The binder covers a largely helical surface of the ribosomal protein S18 acetylase RimI from Actinomycetota, where small and nonpolar side chains lie among charged ones. It is a 66-residue minibinder that lays three strands and their adjoining loops across this face. The structures described here, and the effect of every replacement, are computed predictions rather than measurements.

The target sequence is: MPTVDLTPLPPGAAGELLTLQRAAYVTEAQLYDDVRLPALVQTLAELEHELTTGSCLAARAGSRLVGAVRTRERDGVLHVGRLVVAPDLQGHGIGTRLLLAAEQATGLPRATLFTGARSTANLRLYGRHGYVESHRERVRPGLELVHLVKELRPTEGGSGG

The starting binder sequence is: MKEITKEEEERIIKEKGIPKLESENKFIRPIIIYDEENGEIYLFIEEYDKKDRSKVKIYYDVFKKN

The covered surface runs from target Gly15 through Thr19, Arg22 and Val26 to a loop bearing Asp33 and Val35. Each step makes replacements in the best binder so far, called the reference, which is initially the starting design.

The first step puts Y34T and D61Y into the binder, and predicted affinity falls sharply. Binder Asp61, on the third strand, forms a salt bridge with target Arg22, while binder Tyr34 only grazes target Glu16 and Arg64. The variant has no reliable placement. Loss of the charge pair is a plausible cause, although the two replacements cannot be separated.

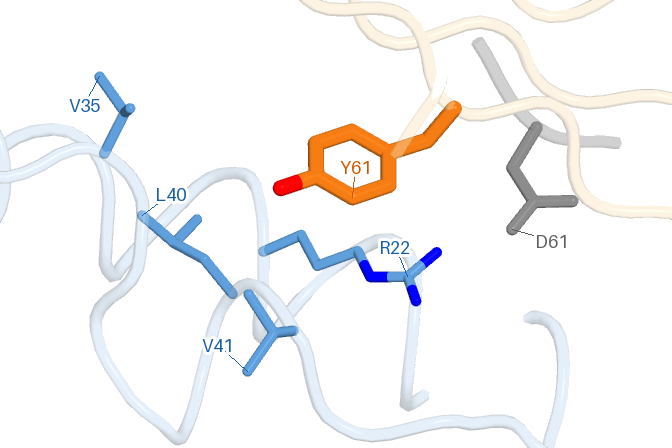
D61Y near target Arg22, with the old side chain gray, the new one orange and target residues blue. Throughout, dashed lines are the polar contacts of just the one model drawn; the discussion ignores those that don't recur across predictions.

Predicted binding after F27Q and F63L is much worse than that of the reference, and the complex is left uncertain. Binder Phe27, in a loop, hydrogen-bonds to target Gln30 through its backbone, and binder Phe63, on the third strand, rests on target Gly15, Leu18 and Leu44. These contacts do not reveal which change is responsible.

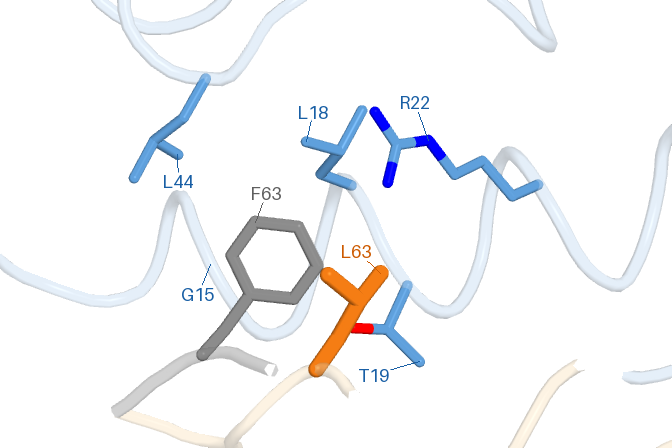
F63L beside target Gly15, Leu18 and Leu44.

The modelled affinity of the variant with I28T and I45T comes out far behind. Binder Ile28, on the first strand, lies against target Val26, Ala29, Gln30 and Val35, and binder Ile45, on the second, also covers Val26. No dependable pose emerges, perhaps because smaller, more polar threonines suit this nonpolar patch poorly.

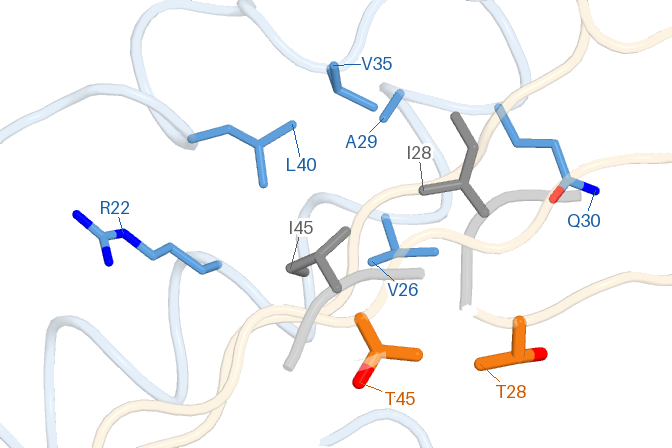
I28T and I45T, overlaid on the reference pose, near target Val26 and Val35.

With Y34L and L43V, expected affinity drops steeply. Binder Tyr34 is peripheral, but Leu43, on its second strand, meets target Thr19 and Arg22. A shorter valine may fail to reach them, though the variant cannot be positioned well enough to tell.

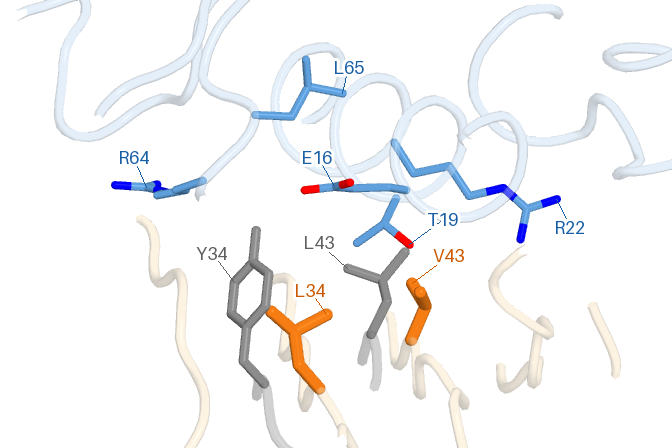
L43V and Y34L with target Glu16, Thr19, Arg22 and Arg64.

After K26A and I28W, computed binding is far weaker than the reference's. Binder position 26 still brushes target Gln30, and Trp28 keeps the isoleucine's partners and backbone hydrogen bond. Elsewhere, binder Glu47 leaves target Val35 and binder Tyr34 settles on target Glu16. The bulky indole may strain the fit, but these modest changes hardly explain so large a loss.

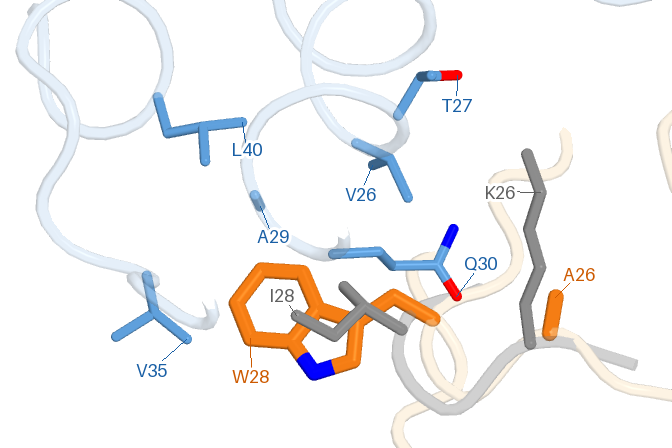
I28W and K26A near target Val26, Gln30 and Val35.

The variant carrying I28V and P30L trails far behind in predicted affinity and has no trustworthy pose. Valine trims the side chain at binder position 28, while leucine removes a proline ring that sits on target Ala23 and Val26. Either could disturb the seating of the first strand.

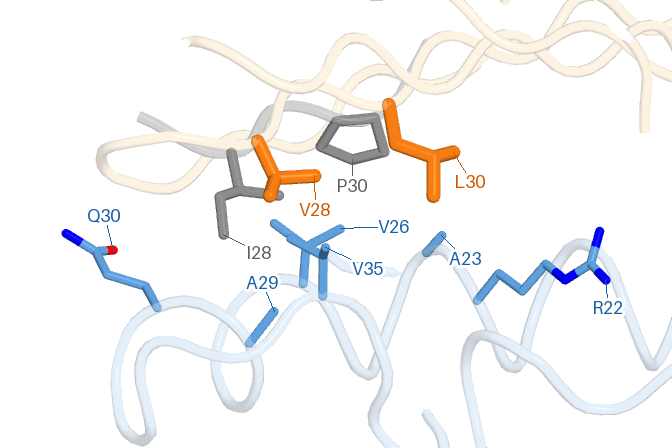
I28V and P30L facing target Ala23, Val26 and Gln30.

When E47D and K50R enter the binder, predicted affinity rises, and this variant becomes the reference. Binder Asp47 touches target Val35 as the glutamate does, and Arg50, in a binder loop, preserves the salt bridge to target Asp33. Since charges and partners are unchanged, the gain may reflect better geometry from the shorter acid, the broader guanidinium group, or both.

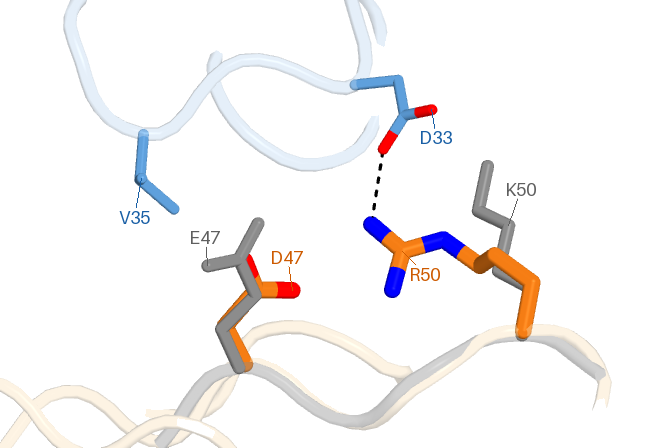
E47D and K50R beside target Asp33 and Val35.

Modelled binding after F63Y and K65E is worse than that of the new reference. Binder Tyr63 keeps target Gly15 but trades Leu18 and Leu44 for Glu16, and binder Glu65 lacks even the lysine's faint contacts. The binder shifts, with its Pro30 and Ile32 losing contacts as Tyr34, Leu43 and Asp61 gain others. A hydroxyl may be unwelcome among the leucines, as may an acid near target Glu16.

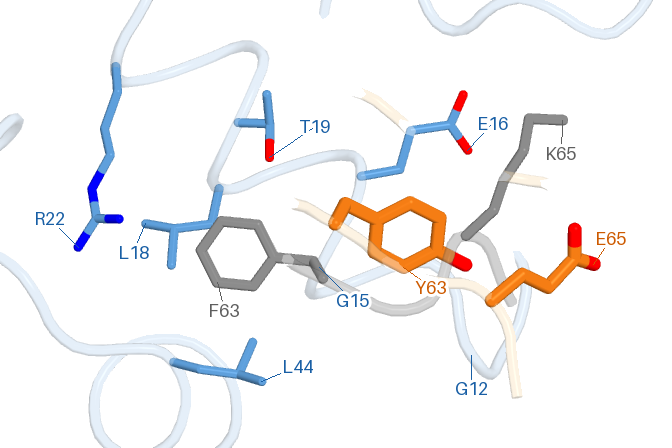
F63Y and K65E with target Gly15, Glu16, Leu18 and Leu44.

The M1D and Y59L variant falls far short of the reference in expected affinity. Binder Met1 leans on target Arg22, and binder Tyr59 on target Val35. Although aspartate could in principle pair with arginine, no convincing complex forms, so lost packing at either site may matter more.

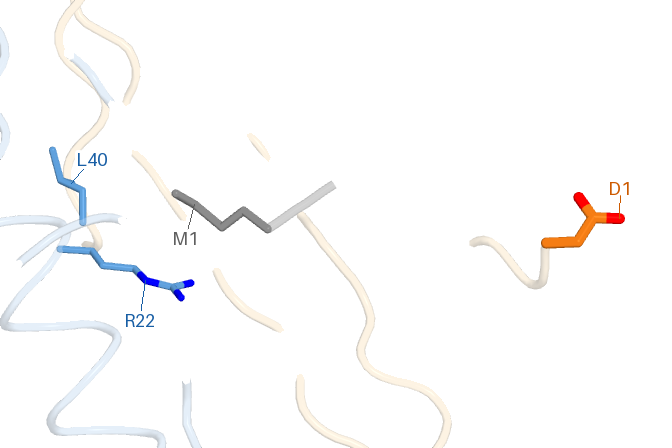
M1D, overlaid on the reference pose, near target Arg22 and Leu40.

On introducing I32V and L43M, predicted affinity roughly holds, and the reference stays. Binder Val32 retains target Thr19 but releases Ala23, which the longer binder Met43 now reaches in addition to the leucine's partners. Binder Tyr59 also leaves target Val35. One strand may be compensating for its neighbour.

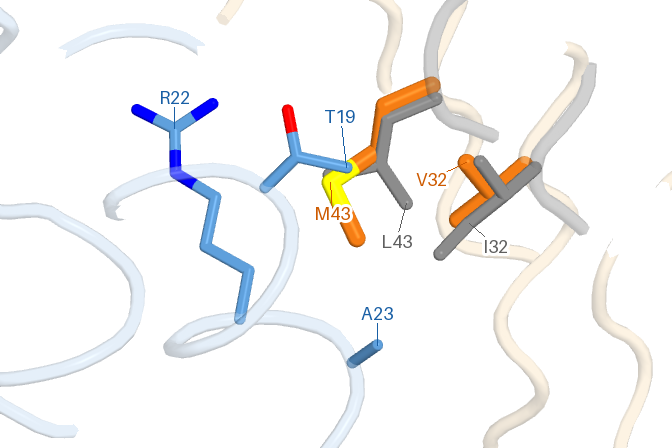
L43M and I32V over target Thr19, Arg22 and Ala23.

Binding after I32M and F63L is predicted to be better than that of the reference, and both are carried forward. Binder Met32 keeps target Thr19 without Ala23, and binder Leu63 keeps target Gly15 and Leu18 without Leu44. Binder Lys65 gains a salt bridge to target Glu16, which may outweigh its new proximity to the like-charged target Arg60. The earlier loss with F63L therefore probably reflects F27Q or the different sequence context.

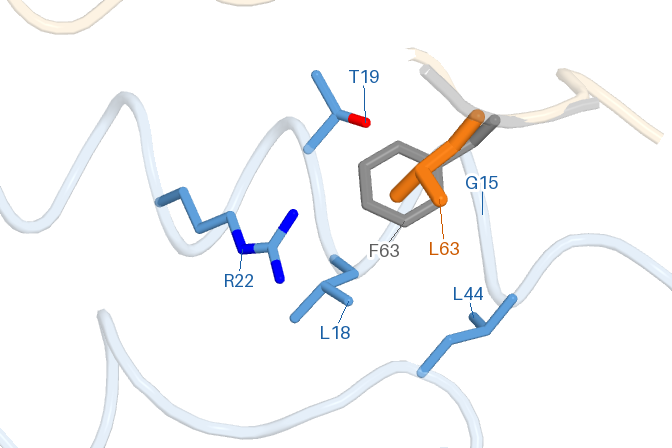
F63L against target Gly15, Leu18 and Leu44.

Set against this reference, the M1R and K64T variant comes out far behind in computed affinity and finds no secure position. Binder Lys64 scarcely reaches target Gly15 and Glu16, whereas binder Met1 lies on target Arg22. An arginine there could repel the target's own, although the threonine may also contribute.

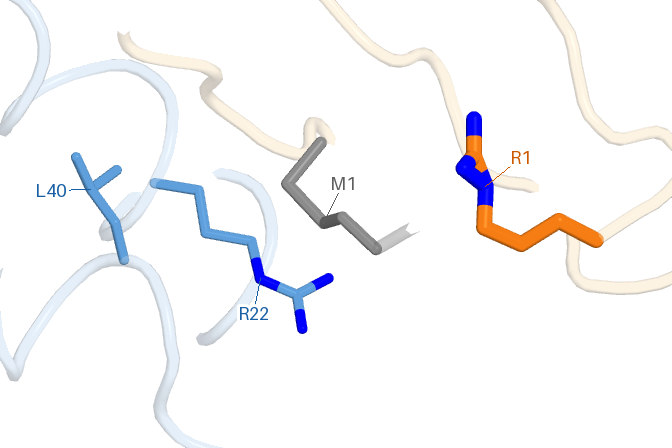
M1R, overlaid on the reference pose, beside target Arg22 and Leu40.

Putting I45L and L63H into the binder lowers predicted affinity greatly. Binder Leu45 still meets target Val26, while binder His63 keeps target Gly15 and exchanges Leu18 for Leu44. The bridge from binder Lys65 to target Glu16 disappears. A polar imidazole may fit this nonpolar site poorly, and altered branching at position 45 could add to the cost.

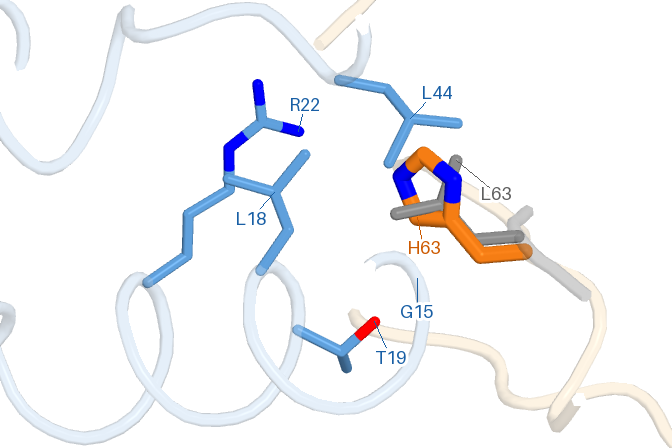
L63H among target Gly15, Leu18 and Leu44.

Following I28Y and L63F, modelled binding is much poorer than the reference's. Binder Tyr28 hydrogen-bonds to target Asp33 but gives up Val26 and the backbone bond to Gln30. Binder Phe63 touches more of the target than leucine does, and binder Asn25 and Met32 gain contacts, yet binder Asp47 loses target Val35 and the Lys65 salt bridge breaks. The added contacts apparently cannot replace those lost.

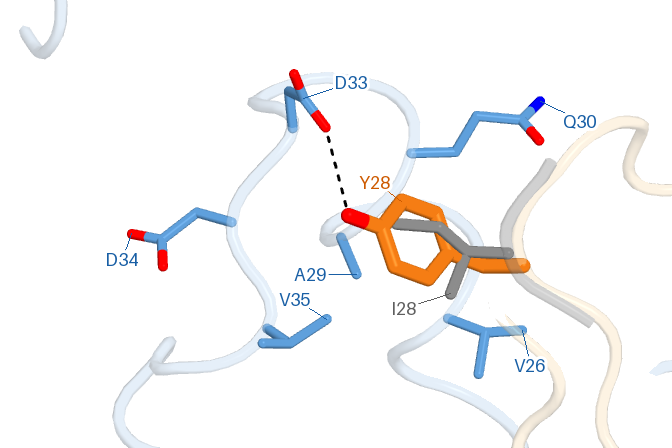
I28Y near target Val26, Gln30 and Asp33.

The expected affinity of the M32R and I41V variant lags far behind, with no credible pose. Binder Met32 and Ile41 both cover target Thr19, and Ile41 also touches target Glu16. Adding a charge while shortening its neighbour plausibly disrupts this shared packing.

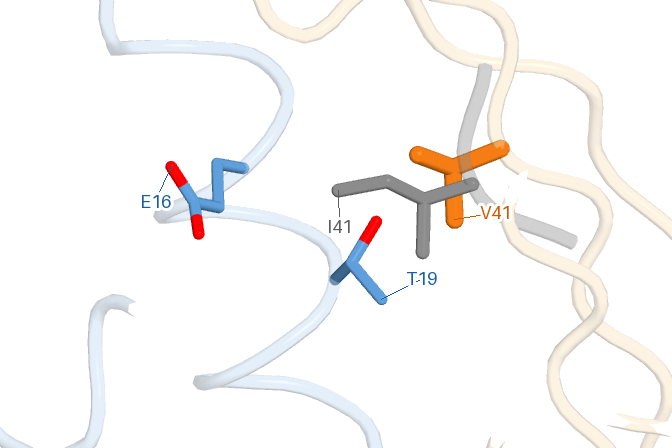
I41V beside target Glu16 and Thr19.

With I45A and L63F in place, predicted affinity falls heavily and the binding arrangement is unresolved. Alanine at binder position 45 is probably too short to cover target Val26, while phenylalanine restores a larger side chain near target Gly15 and Leu18. Their shares of the loss are unknown.

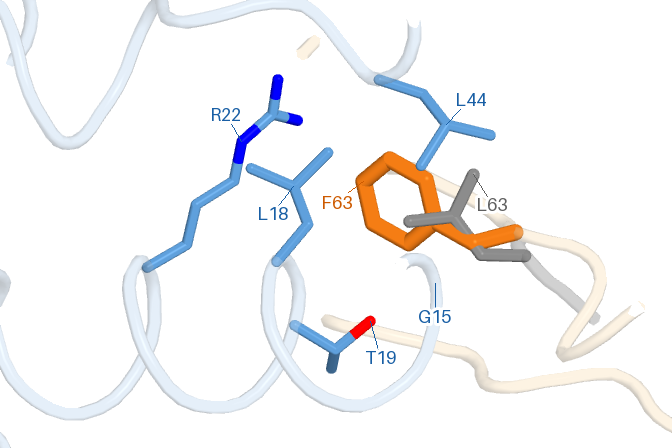
L63F with target Gly15, Leu18 and Leu44.

Computed binding after M1K and F27L is far worse than that of the reference, again without a reliable complex. Lysine brings positive charge toward target Arg22. Leucine could still make the backbone bond to target Gln30, so any cost of losing binder Phe27 may lie in the shape of its loop.

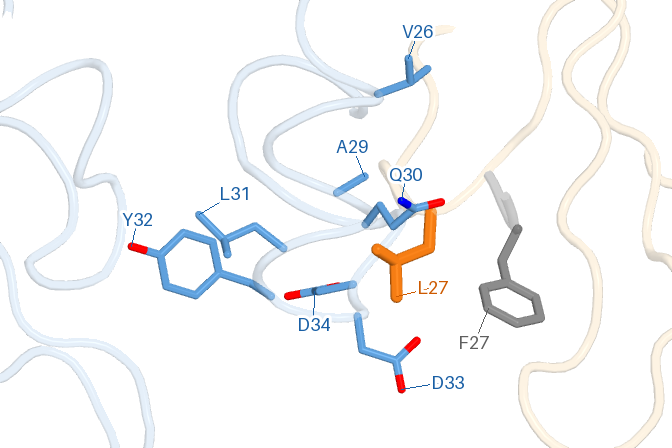
F27L, overlaid on the reference pose, near target Gln30.

The best design carries I32M, E47D, K50R and F63L, and its predicted binding is far better than that of the start, with a confidently modelled interface.

Its sequence is: MKEITKEEEERIIKEKGIPKLESENKFIRPIMIYDEENGEIYLFIEDYDRKDRSKVKIYYDVLKKN

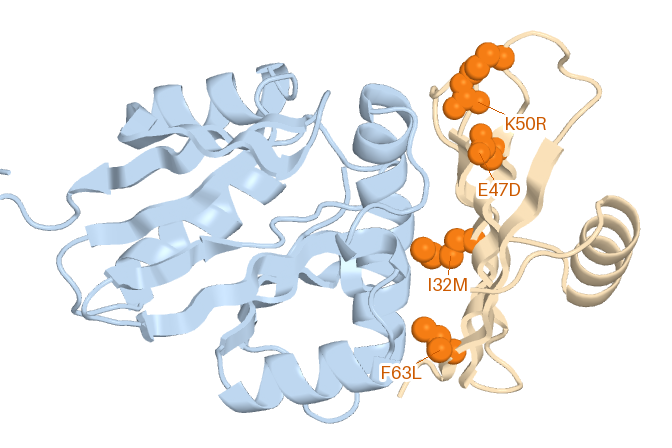
The final complex, with the target pale blue, the binder pale orange and side chains that differ from the start as orange spheres.

The predictions favor a binder that covers the target's helical face with moderately sized nonpolar side chains. Binder Ile28, Pro30 and Ile45 surround target Val26, with backbone hydrogen bonds to target Gln30. Binder Met32, Ile41 and Leu43 cover target Thr19, where some nonpolar exchange at positions 32 and 43 is tolerated, and binder Leu63 meets target Gly15 and Leu18. Complementary charges border this core, pairing binder Arg50, Asp61 and Lys65 with target Asp33, Arg22 and Glu16, respectively.

Because the replacements come in pairs, individual preferences remain inferences. With that limit, the predictions favor keeping binder Phe27 and the salt bridges, and avoiding charge at binder positions 1 and 32, smaller or aromatic side chains at 28, departures from isoleucine at 45, and polar rings at 63.